User: The target is the lysozyme inhibitor LprI-like N-terminal domain-containing protein from Burkholderiaceae.

Target sequence: MRASIPYTVAALVLTAHPAFAAQLDCANATDQATLTQCANNSLKASDAKLNQTFRALQAKVSKPGKDKLQKAQRAWIAWRDAQCNFNASGSSDGSIHGMVLASCLDDLTKAQTKLLDSQLHCQEGDTACGGQ

Starting minibinder: MTPLQREAYELLEEGYREEAPKDEEARRNYEVFFSVHDRMKNEHFRQALLFKFLEFALRAARGEMSEKEKRRALKELNQILRADGFKPKFRLN

The two are predicted to dock like this:
């Protein structure tokens, strides 16, 4: 006996049926607008985590180290934005552009957070770490 | 995968079994999808590919798409692949 795909399940998948709750269900998002919002929300969270990690590192490093760290972070932000605008330019005429841009920014922001976090765990005198 | 994503994937497996013997273009498109989906790195792009391809495949099987609409949908699927570092594998002709 052939197992029939339930019409109700297929209709729910295609109609992008968000839950009745006010929360955005990103694991089950099916429409482009929701997928884009989910990527933007992920970026907002990773930006917040980066800023938290940056402030913690800033508090740990020396006064000359604070200046160098701040300059490095500003340069990195400019680079991140330019890189992701380039990466997303191939989709600039498509409905996915916002999702691609936000996802690129999110990925790079998470990677930078890991880099800064590794500096927080440096022991005194470790010459591979900055701002001592 | 979530239960909903797994159900969507199973719908595509059944659609492949039904359409591939009778529609070579559909067969090609399904085979591209299955060759890339699990290798995609970004979770947002993998999820978008799954549901966008499901919508495309169901509408195509129902005869609900003109050739112009099919080419536009395939172009968008290729943009998702390019965003994740793949070559554009869906054929537009």
């Amino acid at each position: 006996m052939r197992a029939s795909i339930p019409y109700t399940v297929a209709a729910l998948v295609l109609t992008a049926h968000p839950a009745f709750a006010a929360q955005l269900d990103c694991a089950n998002a099916t429409d482009q607008a929701t997928l884009t919002q989910c990527a933007n929300n992920s970026l907002k969270a990773s930006d917040a985590k980066l800023n938290q990690t940056f402030r913690a590192l800033q508090a740990k490093v020396s006064k000359p180290g604070k200046d160098k760290l701040q300059k490095a972070q500003r340069a990195w932000i400019a680079w991140r934005d330019a890189q992701c605008n380039f990466n997303a330019s191939g989709s600039s005429d498509g409905s996915i552009h916002g999702m691609v841009l936000a996802s690129c920014l999110d990925d790079l922001t998470k990677a930078q957070t890991k880099l800064l976090d590794s500096q927080l765990h440096c022991q005194e005198g470790d010459t591979a770490c900055g701002g001592q | 995968m979530t239960p909903l994503q797994r159900e969507a994937y199973e719908l595509l497996e059944e659609g492949y079994r039904e359409e591939a013997p009778k529609d070579e273009e559909a067969r090609r498109n399904y085979e591209v999808f299955f060759s890339v989906h699990d290798r995609m790195k970004n979770e947002h792009f993998r999820q978008a590919l799954l549901f966008k391809f499901l919508e495309f495949a169901l509408r195509a099987a129902r005869g609900e798409m003109s050739e112009k609409e099919k080419r536009r949908a395939l172009k968008e699927l290729n943009q998702i692949l390019r965003a994740d570092g793949f070559k554009p594998k869906f054929r537009l002709n």

Advisor: The structures and binding outcomes that follow are all predicted rather than measured.

User: I'm planning to introduce H44I into the binder. What happens to binding?

Advisor: Predicted binding increases, making H44I the current lead. In binder helix 3, histidine rests against target A39, while isoleucine reaches M99 as well. A branched hydrocarbon probably suits this nonpolar patch better, even though binder E7 and L11 lose their contacts with target V9 and I5.

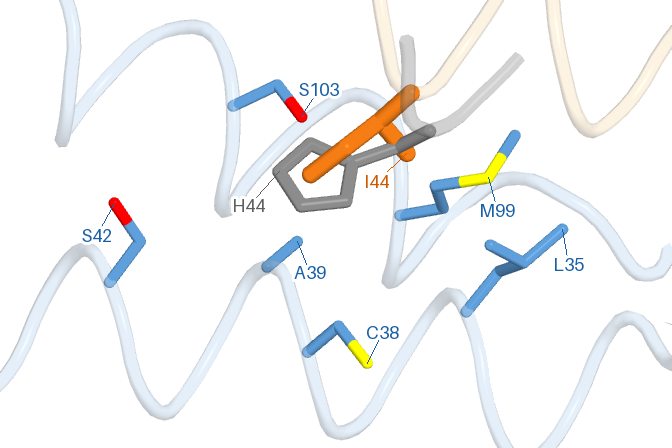
H44I is shown near target L35, C38, A39 and M99, with the old side chain gray, the new one orange and target residues blue. Only one of the repeated predictions is pictured each time, with dashes for its possible hydrogen bonds; the text goes by what most predictions agree on, which may be fewer bonds.

User: How's binding affected by K52F?

Advisor: Positively, in the prediction, so K52F joins H44I in the current lead. The helix 3 lysine only grazes target Q32 and S95, whereas phenylalanine settles against D31, Q32, L35 and M99. Replacing a loosely engaged charge with a better-fitting neutral group may outweigh the contacts lost between binder I44 and target A39, and binder I80 and target I96.

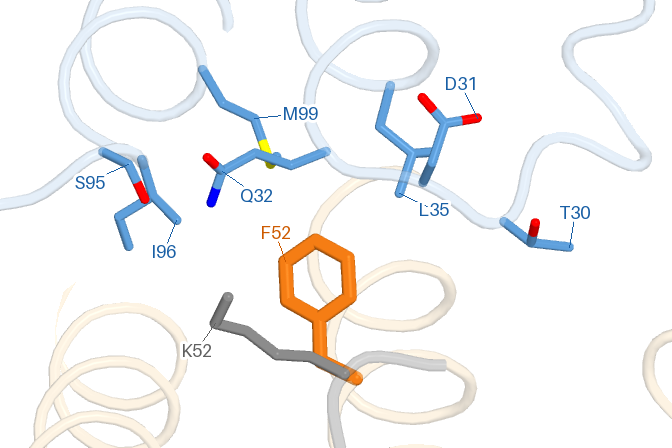
K52F is shown with target D31, Q32, L35 and M99.

User: Is L4Q something I'd regret ordering, binding-wise?

Advisor: Probably; modelled binding gets worse, so L4 stays. This helix 1 leucine lies against target N28, while glutamine only brushes N28 and T30. Binder F52 also loses target D31. Looser packing seems to cost more than is gained from a new hydrogen bond between binder Q79 and the backbone of target G90.

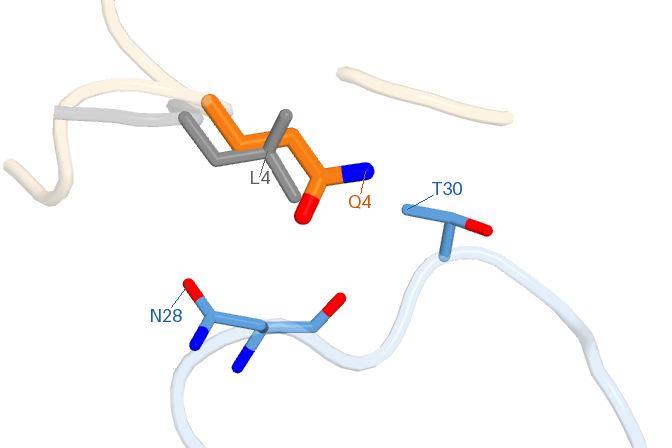
L4Q is shown beside target N28 and T30.

User: What happens to binding if I introduce A48I?

Advisor: Predicted binding drops sharply, and the variant is set aside. The helix 3 alanine lightly touches target L35 and M99; isoleucine presses against D31, Q32 and L35. Binder I44 and I80 regain contacts, but binder L4, N42 and F52 lose their links to target N28, D107 and D31, respectively. The added bulk probably shifts how the binder sits.

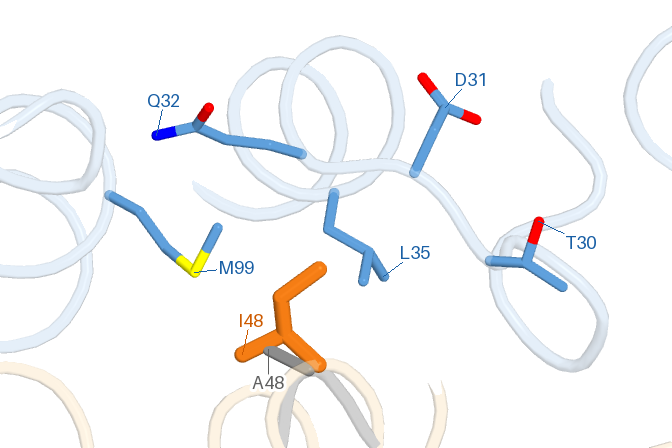
A48I is shown near target D31, Q32, L35 and M99, with the old binder overlaid on the new pose.

User: How's binding affected by L4N?

Advisor: Negatively, by prediction, so the current lead stands. Asparagine replaces leucine's packing against target N28 with a hydrogen bond to the same residue. Since glutamine also does worse, nonpolar contact appears more useful here than an amide, even one that finds a partner.

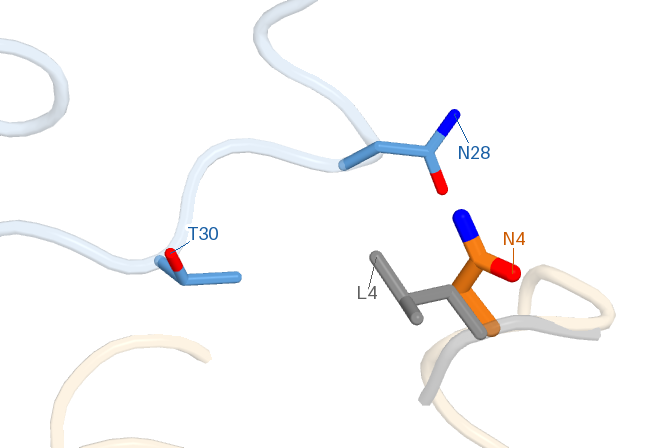
L4N is shown beside target N28 and T30.

User: Would I regret ordering R17S?

Advisor: Not really; computed binding is about the same, and the current lead keeps R17. Neither arginine nor serine makes lasting contact with the target from this helix 1 position, which fits the lack of effect.

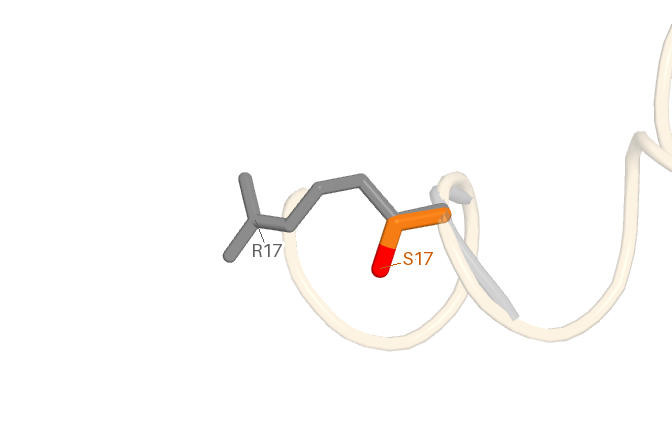
R17S is shown with the old binder overlaid on the new pose and no target residue close enough to draw.

User: I'm planning to introduce E76S. What happens to binding?

Advisor: Predicted binding stays put, and E76 remains. In helix 4, glutamate hydrogen-bonds to target S95 and leans on I96, while serine merely skims I96. Those interactions apparently add little, perhaps because water competes well for the glutamate.

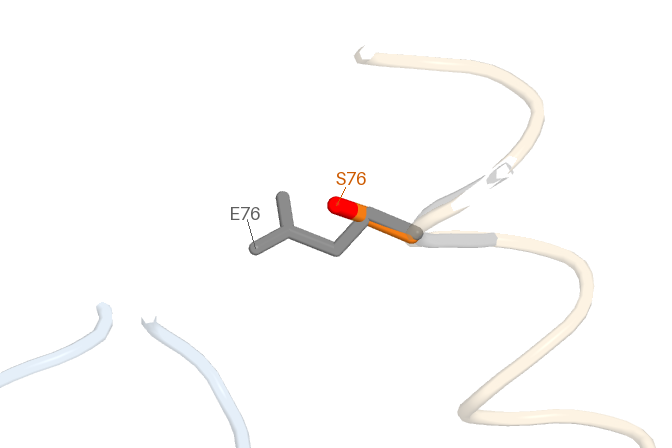
E76S is shown with the old binder superimposed on the new pose and no target residue within drawing range.

User: How's binding affected by F51N?

Advisor: Very negatively, according to the prediction, so F51 stays. The helix 3 phenylalanine lies against target T30. Asparagine keeps that contact and adds a hydrogen bond to the backbone of target A29, so the contacts alone don't explain the drop. The ring's broad nonpolar surface may be what matters.

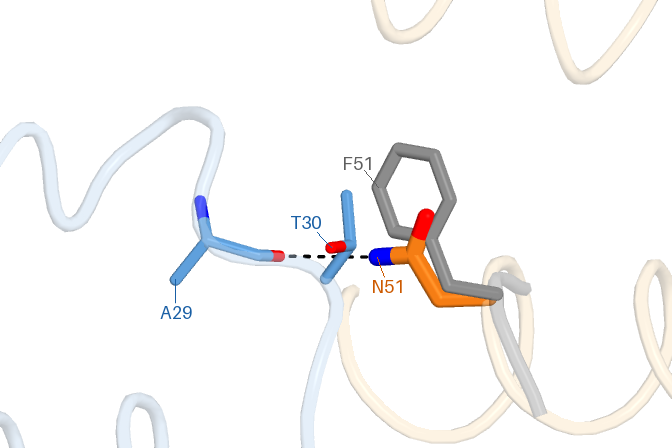
F51N is shown with target A29 and T30.

User: Is Q47W something I'd regret ordering?

Advisor: Probably; expected binding gets far worse, and the current lead is unchanged. From helix 3, glutamine hydrogen-bonds to the backbone of target C26, A27 and A29 and touches L35. Tryptophan lies against C26, A27 and L35 but makes none of those bonds. Although binder I44 regains target A39, packing seems a poor substitute for an amide that can both donate and accept hydrogen bonds along this loop.

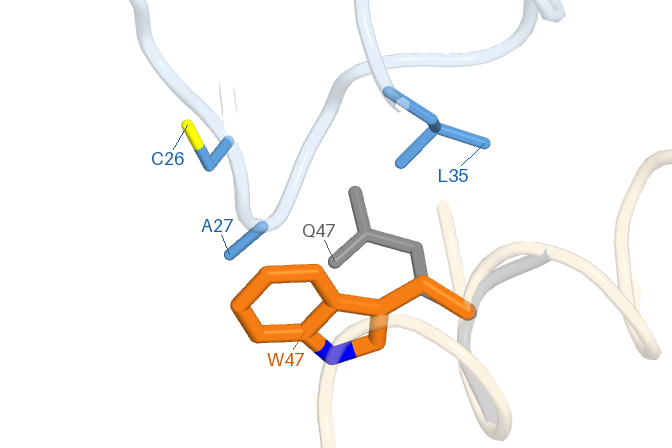
Q47W is shown near target C26, A27 and L35, with the old binder overlaid on the new pose.

User: What happens to binding with Q47G?

Advisor: Predicted binding falls steeply, so Q47 stays. The variant cannot be placed reliably on the target, leaving its contacts unknown. Glycine has no side chain to bond with the target loop, and it can also destabilize a helix. Together with Q47W, this suggests that the glutamine anchors the interface.

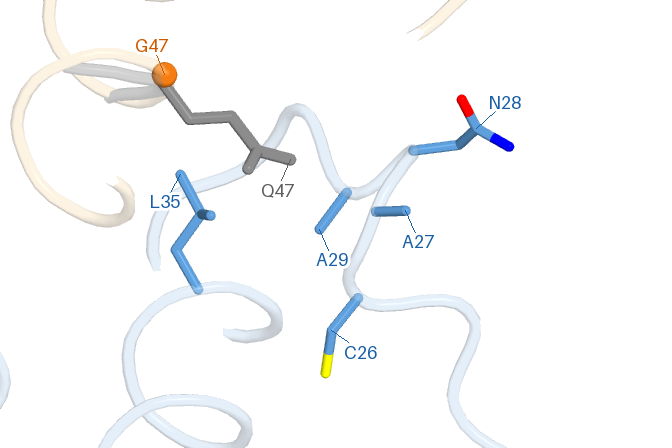
Q47G is shown near target C26, A27, A29 and L35, with the variant placed on the earlier design's pose.

User: How's binding affected by A83W?

Advisor: Negatively, as modelled, and A83 is kept. The helix 4 alanine touches target V100. Tryptophan extends to S103 and C104 too, but binder N42 loses its hydrogen bond to target D107. As with A48I, a larger side chain may gain contacts at its neighbours' expense.

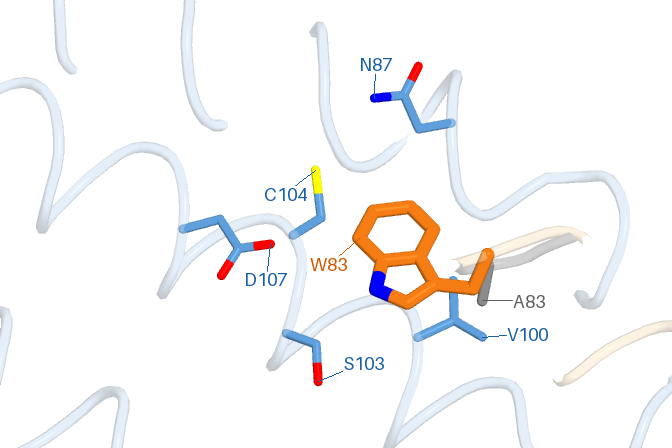
A83W is shown near target V100, S103, C104 and D107, with the old binder overlaid on the new pose.

User: Would I regret ordering F45L, binding-wise?

Advisor: No, it improves predicted binding, and the current lead becomes H44I+K52F+F45L. The helix 3 phenylalanine contacts target M99, V100 and S103; leucine keeps M99 and S103. Binder I44 trades target M99 for C38 and A39, and binder Q79 bonds to the backbone of target G90. Binder T2 loses its hydrogen bond to target N28, and binder K75 its salt bridge to target D93. The smaller side chain may let the helix settle more comfortably.

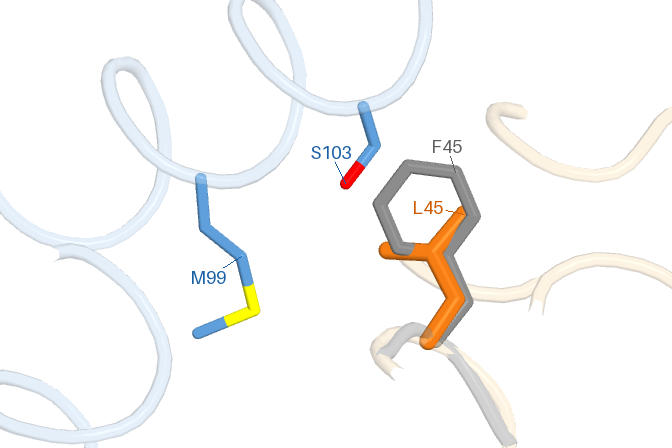
F45L is shown near target M99 and S103, with the old binder overlaid on the new pose.

User: I'm planning to introduce F52Q. What happens to binding?

Advisor: Computed binding holds about level, so F52 stays. The ring's contacts with target D31, Q32, L35 and M99 give way to a hydrogen bond with Q32, which binder E76 now bonds to as well. Polar bonds can apparently stand in for packing here, so the gain from K52F need not reflect a demand for an aromatic ring.

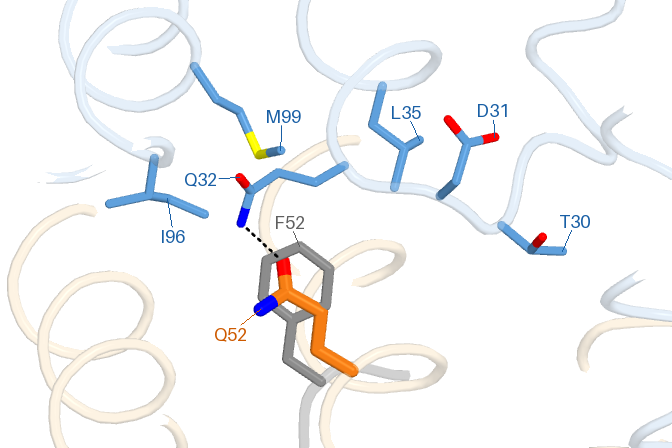
F52Q is shown with target D31, Q32, L35 and M99.

User: How's binding affected by R82L?

Advisor: It isn't, really, in the prediction, and R82 remains. Neither side chain engages the target consistently from this spot in helix 4, so there is probably little to gain or lose by removing the charge.

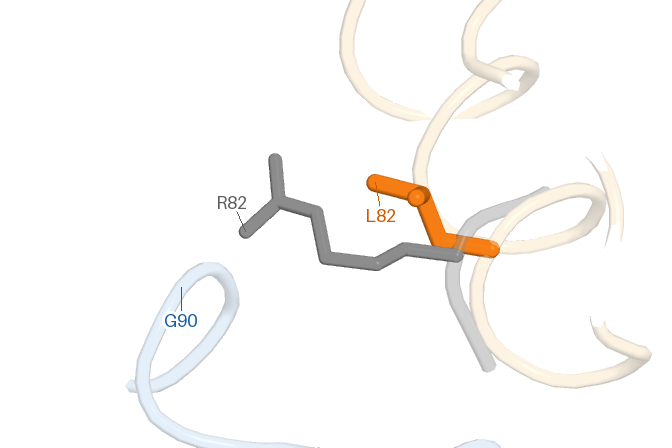
R82L is shown with target G90.

User: Is F51E something I'd regret ordering?

Advisor: Probably; predicted binding gets worse, and F51 is retained. Glutamate still touches target T30, but binder Q47 loses its bond to the backbone of target C26 while gaining packing against A27. Binder T2 shifts from target A27 to N28. Taken with F51N, this suggests that polar groups replace the ring poorly.

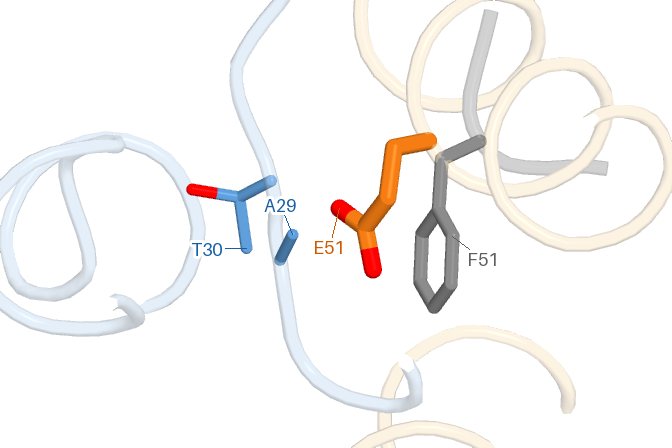
F51E is shown with target A29 and T30.

User: What happens to binding if I introduce Q5Y?

Advisor: Modelled binding stays about the same, and Q5 is kept. The helix 1 glutamine hydrogen-bonds to the backbone of target A27, whereas tyrosine finds no stable partner. Binder T2 regains its bond to target N28, which may compensate, or the Q5 bond may simply matter little.

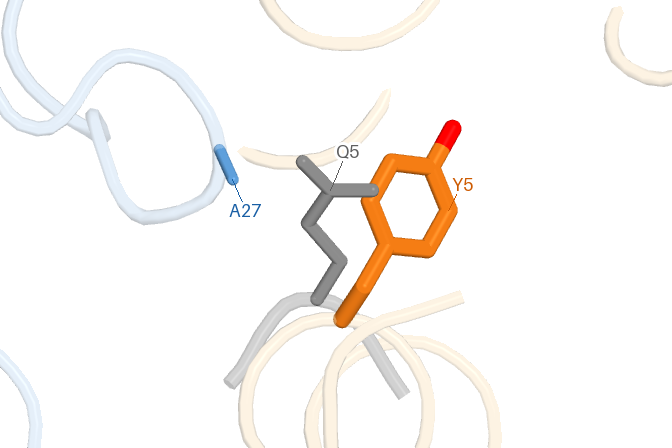
Q5Y is shown beside target A27.

User: Which design comes out best, and what does this target want from a binder?

Advisor: The best is H44I+K52F+F45L, predicted to bind far better than the start, with a confidently modelled interface.

Final sequence: MTPLQREAYELLEEGYREEAPKDEEARRNYEVFFSVHDRMKNEILRQALLFFFLEFALRAARGEMSEKEKRRALKELNQILRADGFKPKFRLN

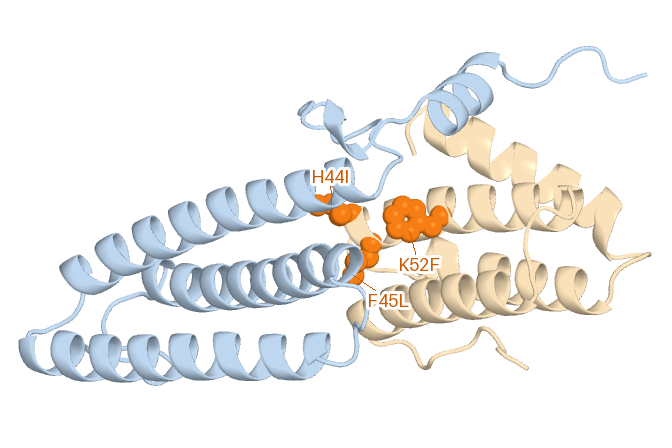
The whole final complex is shown with the target pale blue, the binder pale orange and the side chains of H44I+K52F+F45L as orange spheres.

The predictions favor an interface built around binder helix 3. Glutamine at 47 appears central, bonding to the backbone of target C26, A27 and A29, with phenylalanine at 51 against target T30. Medium-sized aliphatic side chains suit the target's helical surface: binder I44 meets target L35, C38 and A39, and binder L45 meets target M99 and S103. Binder position 52 does better with phenylalanine than lysine, though a hydrogen-bonding glutamine serves about as well as the ring.

They also favor leucine at binder position 4, against target N28, and small alanines at binder positions 48 and 83, facing target M99 and V100. Binder positions 5, 17, 76 and 82 tolerate the changes tried. The predictions argue against replacing Q47, putting polar side chains at 4 or 51, and adding bulk at 48 or 83, even where the new side chain touches more of the target.